A lone phenylalanine sits among aliphatic side chains, bordered by acidic and polar ones, at this site on the target, acyl carrier protein from Prochlorococcus marinus. The binder is a nanobody. All structures and binding effects here are computed and would need experiments to confirm them.

Target: MSQDATLEKVRSIVSEQLSVDAGEVKLESNFQNDLGADSLDTVELVMALEEAFDIEIPDEAAEGIATVGDAVKYIEDKQG

Starting binder: EVQLLESGGGEVQPGGSLRLSCAASGFTFSKYTMSWYRQAPGKQREWVSTIGAYGGTAYAESVKGRFTISRDNAKNTLYLQMSSLRAEDTAVYYCAKSDGFFGSTGEENVDYWGQGTLVTVKP

Computed backbone of the complex, before any changes:
């Protein structure tokens, strides 16, 4: 899946899970600080991304993901 | 053991610039989210900026456009380039290793702290 396609799918999932406009979901967006995710939201986001992309995001990987861009890159690395 | 050693603090005039460094050891630096926090005299410690393992960056609104976080994974070093400094930026700046889950920026998600480096912006 191309980087653009991965970003668009991540953007859609994040917009739906956090109830934010898709245009606010940018590569530089931090899930908590910029998009308002609480700790329950972040757990649900991980699960949604795992299901949508058929990947695993273990806790150690999640600790390295700070922004939407980090998430997109991680997903692309796992699918590539 | 995990060690985080900040340097680069000092006194600067308003509008000036400083670059802070944080030398990290005792863990696989490249795999973890790293952050800068600061604590001004008489204030609670506050989040400044975060950089993820894949290079994603986020900033507190008060520093956006003025500060740039970066990392050099080959040197196990975290940086904060500060410019257009103001009196309210005066604080002790702390390097932090986060174990925050998926972009968490709260102090409660910091696993290890550095000792801090003082930045003073003269009035």
């Amino acid at each position: 899946m191309s980087q653009d396609a991965t970003l668009e799918k991540v953007r859609s999932i994040v917009s739906e899970q956090l109830s934010v406009d898709a245009g606010e979901v940018k590569l530089e967006s931090n899930f908590q600080n910029d998009l308002g995710a609480d700790s329950l939201d972040t757990v649900e986001l991980v699960m949604a991304l795992e299901e949508a992309f058929d990947i695993e995001i273990p806790d150690e990987a999640a600790e390295g993901i700070a922004t939407v861009g980090d998430a997109v890159k991680y997903i692309e690395d796992k699918q590539g | 053991e995990v060690q985080l050693l900040e340097s680069g603090g000092g006194e600067v005039q308003p509008g000036g610039s400083l670059r802070l460094s944080c030398a990290a050891s005792g863990f696989t630096f490249s795999k973890y989210t790293m952050s800068w926090y600061r604590q001004a005299p008489g204030k609670q410690r506050e989040w400044v900026s975060t950089i993820g393992a894949y290079g994603g960056t986020a900033y507190a609104e008060s520093v956006k456009g003025r500060f740039t976080i970066s990392r050099d994974n080959a040197k196990n070093t975290l940086y904060l380039q500060m410019s257009s400094l103001r009196a309210e930026d005066t604080a002790v700046y702390y390097c932090a290793k986060s174990d925050g889950f998926f972009g968490s920026t709260g102090e409660e998600n910091v696993d290890y702290w550095g000792q801090g480096t003082l930045v003073t912006v003269k009035p």

Numbering is sequential along each chain, not by an antibody scheme. Each candidate mutates the reference, the best binder so far.

## Candidate 1

Q: In CDR3, F101 rests on target T42, V43, V46, D59 and A62, while F102 nestles against target F31, L45 and L49. Does F101Y/F102L improve affinity?

A: No, predicted affinity is about equal. Y101 hydrogen-bonds to target D59, but L102 no longer reaches target L49, so the effects may offset.

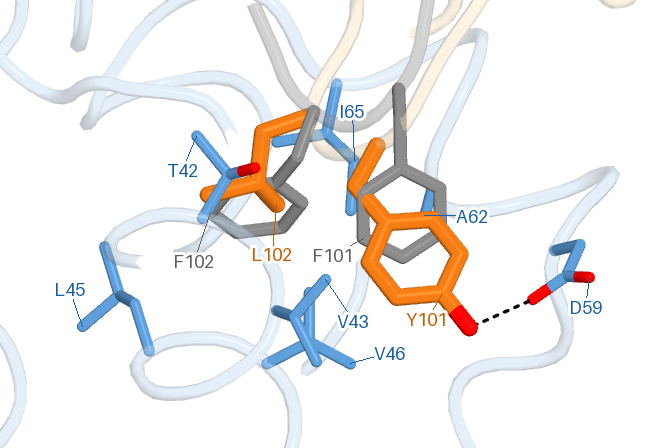
F101Y/F102L near target V46 and D59, with old side chains gray, new ones orange and target residues blue. These views use one predicted model apiece and draw its polar contacts as dashes; a bond that most other predictions lack is treated as absent in the text.

## Candidate 2

Q: T33 in CDR1 hydrogen-bonds to target E63, which G100 grazes, and F102 occupies the hydrophobic pocket. Is T33V/G100P/F102L worth making?

A: Not for binding; no change is expected. V33 and P100 add packing, but L102 lacks the backbone bond to target A62, and binder F101 loses contacts.

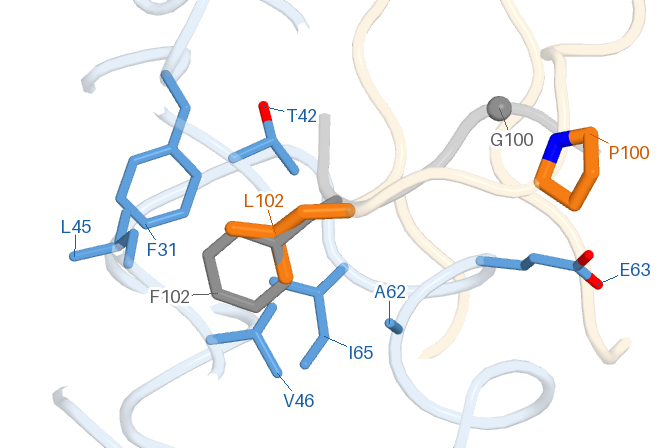
G100P/F102L near target F31, A62 and E63.

## Candidate 3

Q: In CDR3, G103's backbone bonds to target N30 and I65, and G106 skims target Q32. Would G103S/G106S make binding worse or better?

A: Worse, by prediction. S103 trades both bonds for one to target Q32. The loop may need glycine's flexibility at one or both positions.

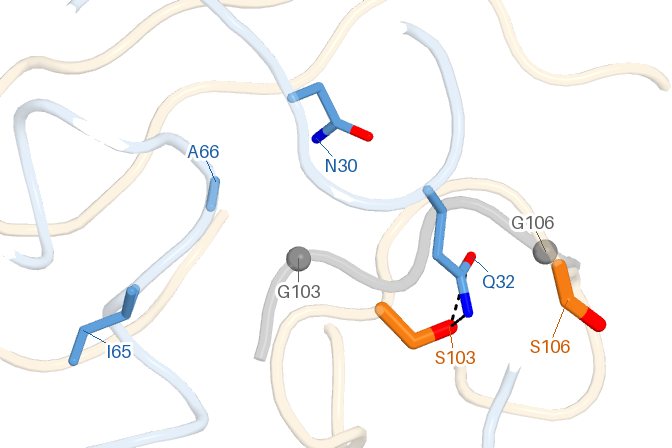
G103S/G106S near target N30, Q32 and I65.

## Candidate 4

Q: Y54 in CDR2 lies against target D70, K73 and Y74, and F101 covers target V43 and V46. Does Y54W/F101K improve affinity?

A: No, predicted affinity is poorer, and no reliable complex emerges. Tryptophan may be too bulky, or lysine ill suited to the valines.

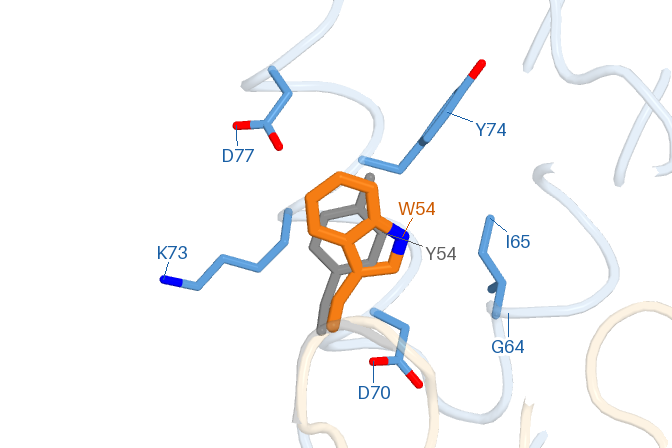
Y54W near target D70, K73 and Y74.

## Candidate 5

Q: In CDR2, G55's backbone bonds to target D70, and A58 touches target N30. Is G55W/A58H worthwhile?

A: Probably not; binding is predicted to fall. The binder's placement becomes uncertain, so crowding by the larger side chains is only a guess.

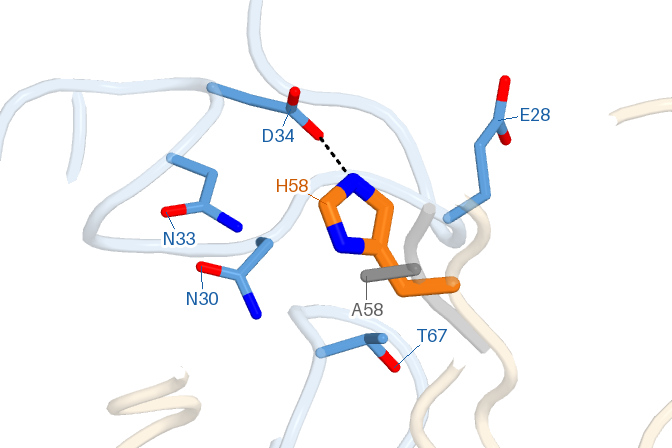
A58H near target N30, N33 and T67.

## Candidate 6

Q: T33 bonds to the backbone of target E63, and T50 in CDR2 grazes target A66. Would T33I/T50Y hurt or help?

A: Neither, as modelled. I33 swaps hydrogen bonds for packing, while Y50 bonds to target N30, perhaps compensating.

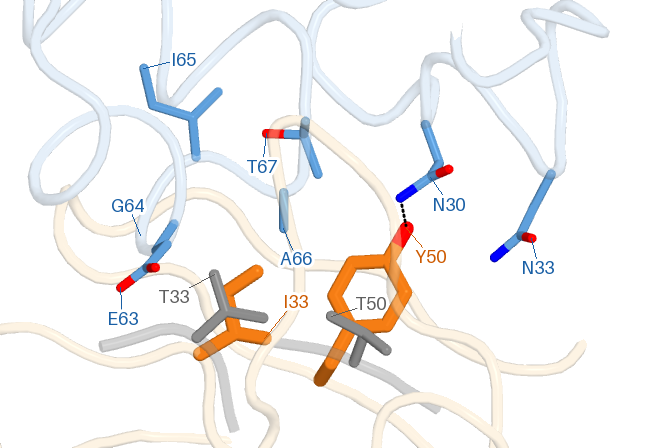
T33I/T50Y near target N30, E63 and A66.

## Candidate 7

Q: A53 and G55 make backbone bonds to target G64 and D70 respectively, and D99 in CDR3 brushes target E63. Does A53Y/G55R/D99H improve affinity?

A: No, computed affinity is about equal. Y53 preserves alanine's contacts, and R55 forms no salt bridge with target D70 despite its positive charge.

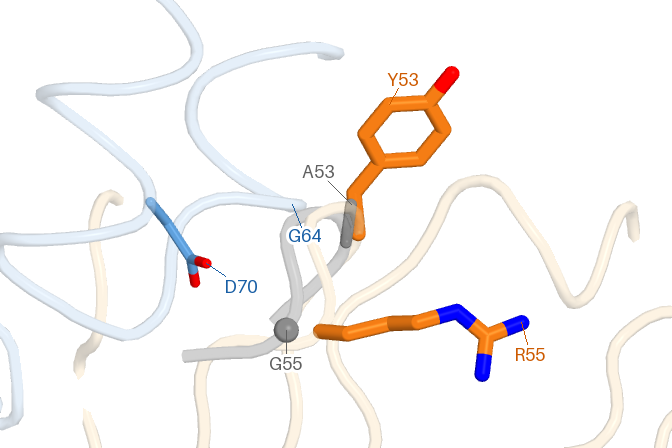
A53Y/G55R near target G64 and D70.

## Candidate 8

Q: D99 and S104 lightly touch target E63 and Q32 respectively, and F102 fills the pocket. Is D99G/F102L/S104G worth making?

A: Probably, yes. A slight gain is predicted, and this becomes the reference. L102 keeps most pocket contacts, and binder Y32 settles against target E60 and E63. Removing an acid beside this acidic surface may help, though no mutation is isolated.

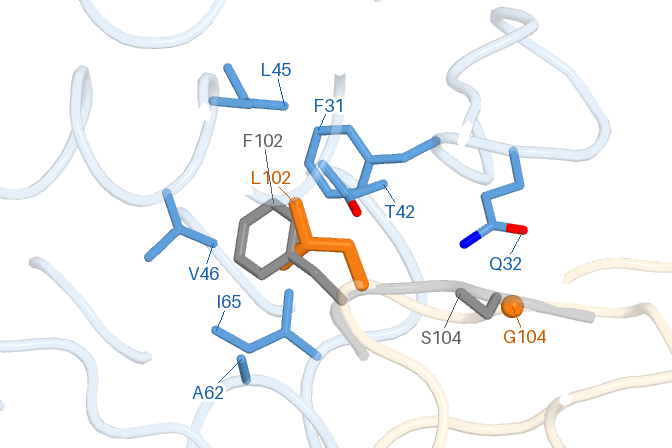
F102L/S104G near target F31, Q32 and L45.

## Candidate 9

Q: Y32 in CDR1 hydrogen-bonds to target E60, and L102 contacts target F31 and L45. Would Y32S/L102F weaken or strengthen binding?

A: Neither is predicted. F102 regains target L49, while S32 gives up tyrosine's contacts. The pocket appears to accept either hydrophobic residue.

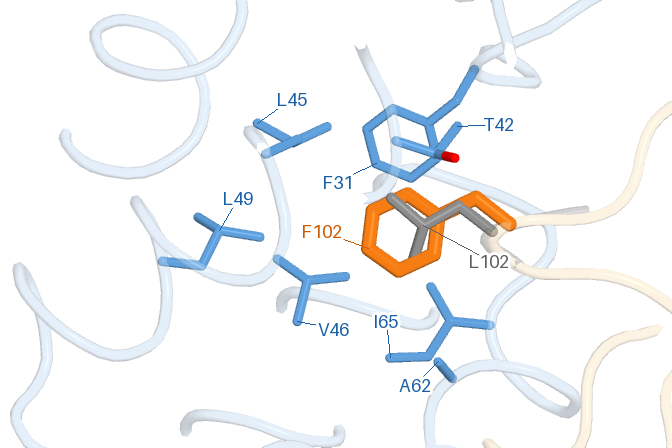
L102F near target F31, L45 and L49.

## Candidate 10

Q: G55 bonds to target D70, and G100 skims target A62 and E63. Does G55D/G100P improve affinity?

A: No, expected affinity is about equal. D55 loses the bond and P100 shifts toward target Q32. A new salt bridge from binder K64 to target D34 may compensate.

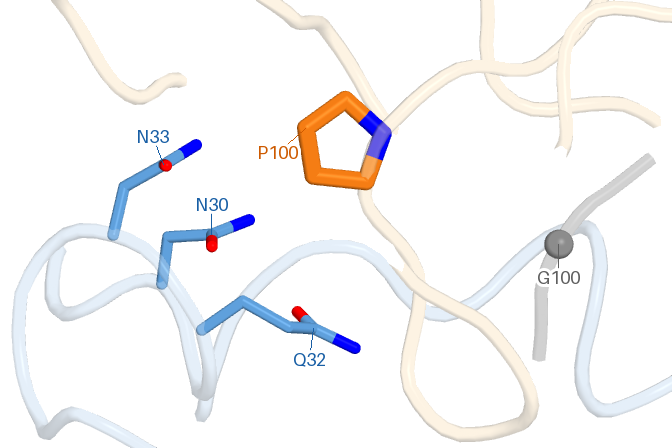
G100P near target N30, Q32 and N33, with the old binder overlaid on the new pose.

## Candidate 11

Q: F101 rests on target V43, D59 and A62, while T105 in CDR3 only grazes target Q32 and N33. Is F101Y/T105I worthwhile?

A: Probably, yes. Binding is predicted to improve, and both mutations join the reference. Y101 hydrogen-bonds to target D59, plausibly a good hydroxyl-carboxylate match. I105 leans on target N33 and bonds through its backbone to target Q32. Either mutation could be responsible.

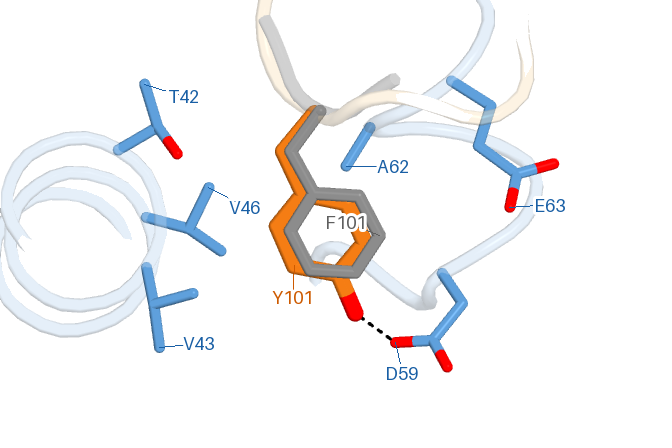
F101Y near target V43, D59 and A62.

## Candidate 12

Q: The backbones of G56 and I105 bond to target D70 and Q32 respectively, and S98 brushes target E63. Would G56S/S98Y/I105N make binding worse or better?

A: Far worse, by prediction. No dependable structure shows why, though added bulk or lost hydrophobic packing could contribute.

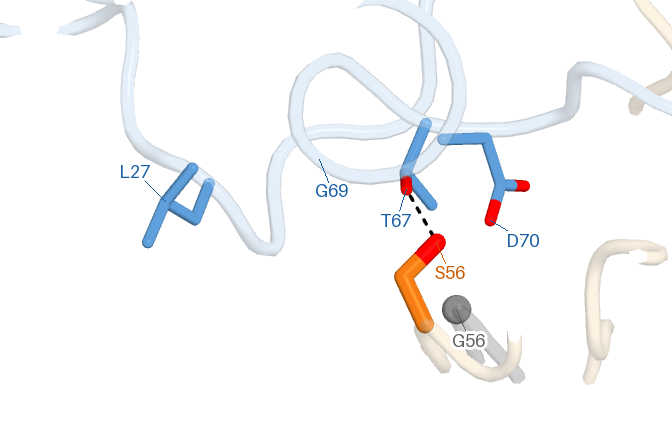
G56S near target T67, G69 and D70.

## Candidate 13

Q: In CDR1, K31 skims target E60, and Y32 contacts target E60 and E63. Does K31S/Y32S improve affinity?

A: No, predicted affinity is about equal. Both serines make little contact, while binder K97 gains a salt bridge to target E63. The original side chains seem dispensable.

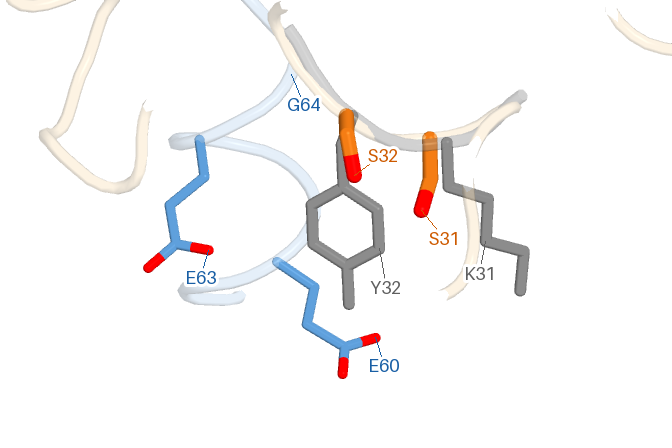
K31S/Y32S near target E60, E63 and G64.

## Candidate 14

Q: Y54 lies on target K73 and Y74, A58 touches target N30, and Y101 bonds to target D59. Is Y54K/A58S/Y101H worth making?

A: Probably not; binding is predicted to fall sharply. The complex cannot be modelled confidently, but losing both tyrosines' packing is a plausible cause.

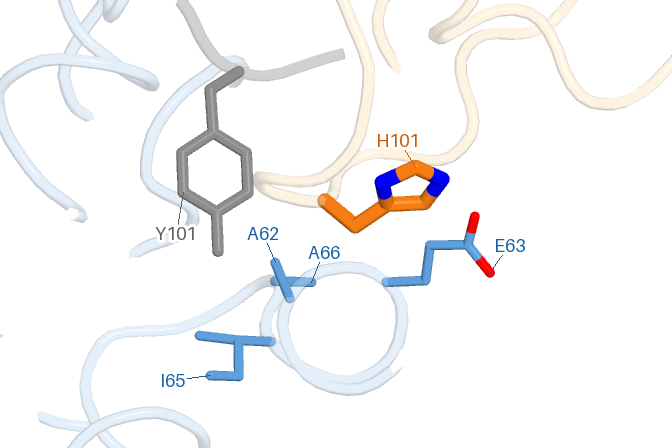
Y101H near target A62, E63 and I65, with the old binder overlaid on the new pose.

## Candidate 15

Q: Y32 bonds to target E60, and G99 grazes target E63. Would Y32K/G99R hurt or help?

A: It probably hurts, as modelled. K32 forms a salt bridge with target E63, but R99 hardly engages, and contacts with target N30, Q32 and N33 are lost. Those losses may outweigh the charge pairing.

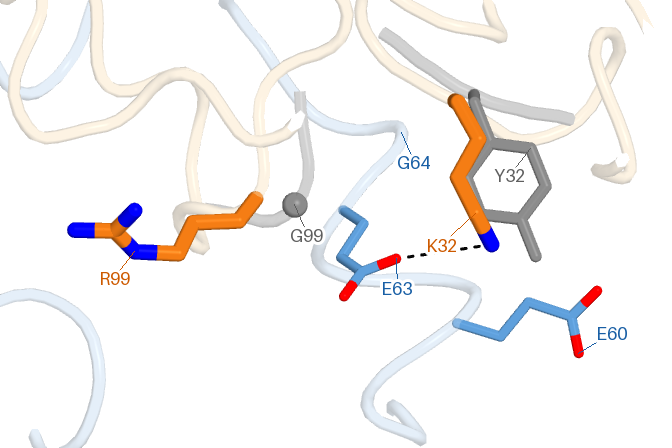
Y32K/G99R near target E60 and E63.

## Candidate 16

Q: Y32 contacts target E60 and E63, and N109 in CDR3 brushes target Q32. Does Y32S/N109D improve affinity?

A: Yes, predicted affinity is better, making this the reference. S32 has no stable contact and D109 remains peripheral, so the contacts do not explain the gain. Earlier combinations containing Y32S were neutral.

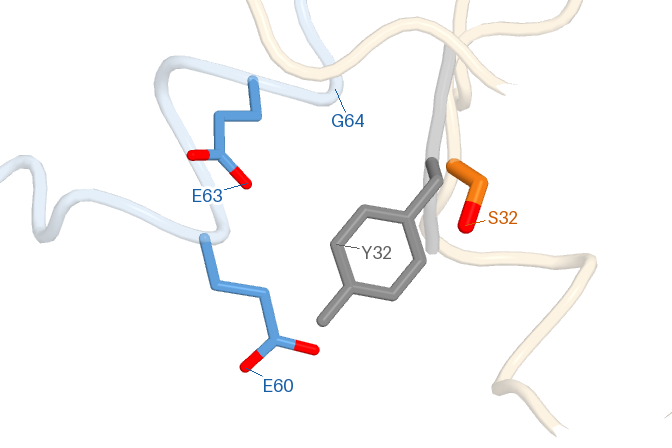
Y32S near target E60, E63 and G64.

## Candidate 17

Q: A53 bonds to target G64, Y54 bonds to target D70 and D77, and L102 occupies the pocket. Would A53K/Y54R/L102Y make binding worse or better?

A: Far worse, by prediction, with no trustworthy pose. The nonpolar pocket may reject a hydroxyl, and arginine may replace the ring at 54 poorly.

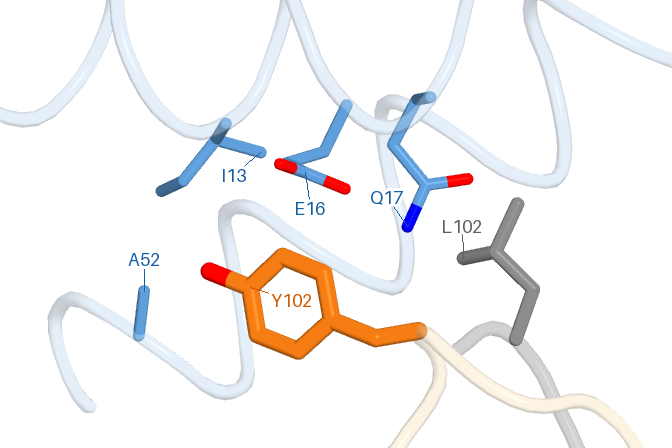
L102Y near target I13, E16 and Q17, with the old binder overlaid on the new pose.

## Candidate 18

Q: K31 skims target E60 and G64, and G55 bonds to target D70. Is K31N/G55A worthwhile?

A: Not for binding; no change is expected. N31 stays peripheral and A55 loses the bond, which again appears expendable.

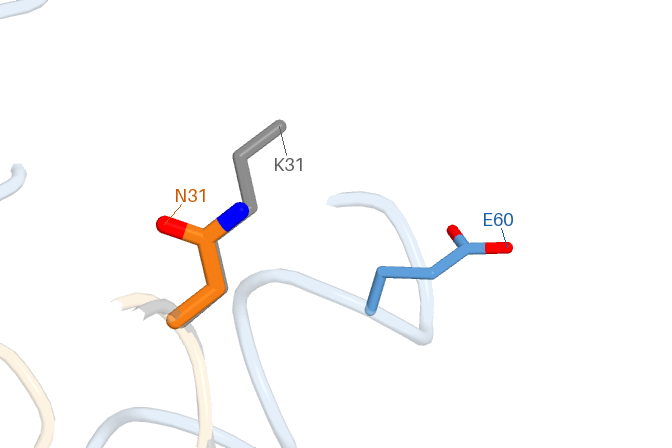
K31N near target E60.

## Candidate 19

Q: Y54 contacts target D70, K73, Y74 and D77, while Y59 and G99 graze target N33 and E63 respectively. Does Y54Q/Y59Q/G99Y improve affinity?

A: No, predicted affinity is poorer. Q59 stays marginal and Y99 meets target E63, but Q54 loses target Y74 and D77. The missing ring at 54 is the likeliest cause.

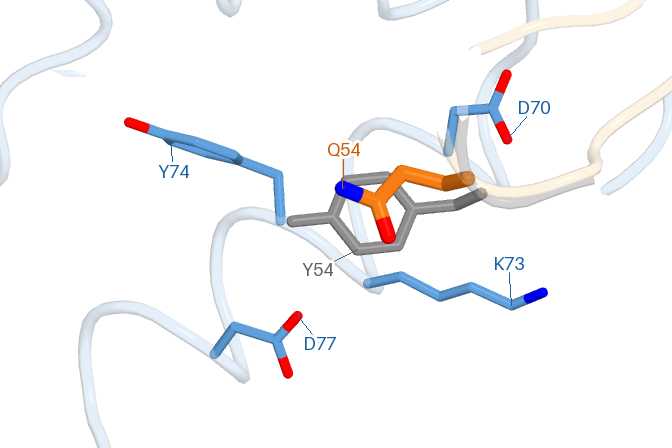
Y54Q near target K73, Y74 and D77.

## What this target wants

The best design is candidate 16, carrying Y32S/D99G/F101Y/F102L/S104G/T105I/N109D. It is predicted to bind far better than the start, with moderate confidence in its interface.

Final binder: EVQLLESGGGEVQPGGSLRLSCAASGFTFSKSTMSWYRQAPGKQREWVSTIGAYGGTAYAESVKGRFTISRDNAKNTLYLQMSSLRAEDTAVYYCAKSGGYLGGIGEEDVDYWGQGTLVTVKP

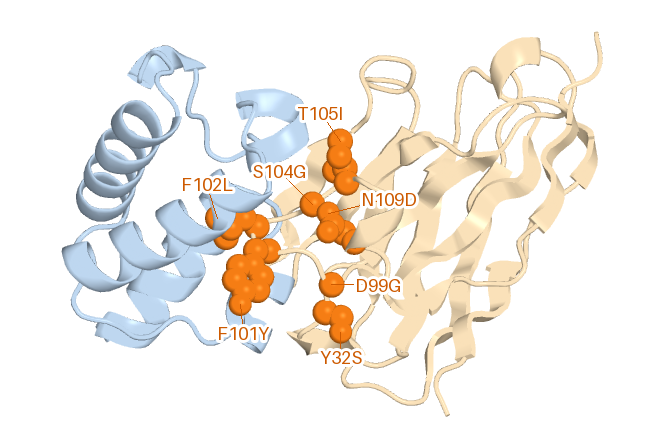
The final complex, with the target pale blue, the binder pale orange and mutated side chains as orange spheres.

The predictions favor a CDR3 that puts leucine or phenylalanine at 102 into the pocket lined by target F31, L45, V46 and I65. They also favor, as a pair, tyrosine at 101 bonding to target D59 and isoleucine at 105 against target N33. In CDR2, they favor tyrosine at 54, spanning target D70, K73, Y74 and D77. Every candidate replacing it fares worse, although each carries other mutations.

Binder G56 and G103 make backbone bonds and look worth keeping, whereas binder positions 31 and 33 tolerate change. Combinations placing lysine or histidine at 101, tyrosine at 102, or histidine or serine at 58 are disfavored. Although the target is acidic, no candidate adding lysine or arginine improves predicted binding.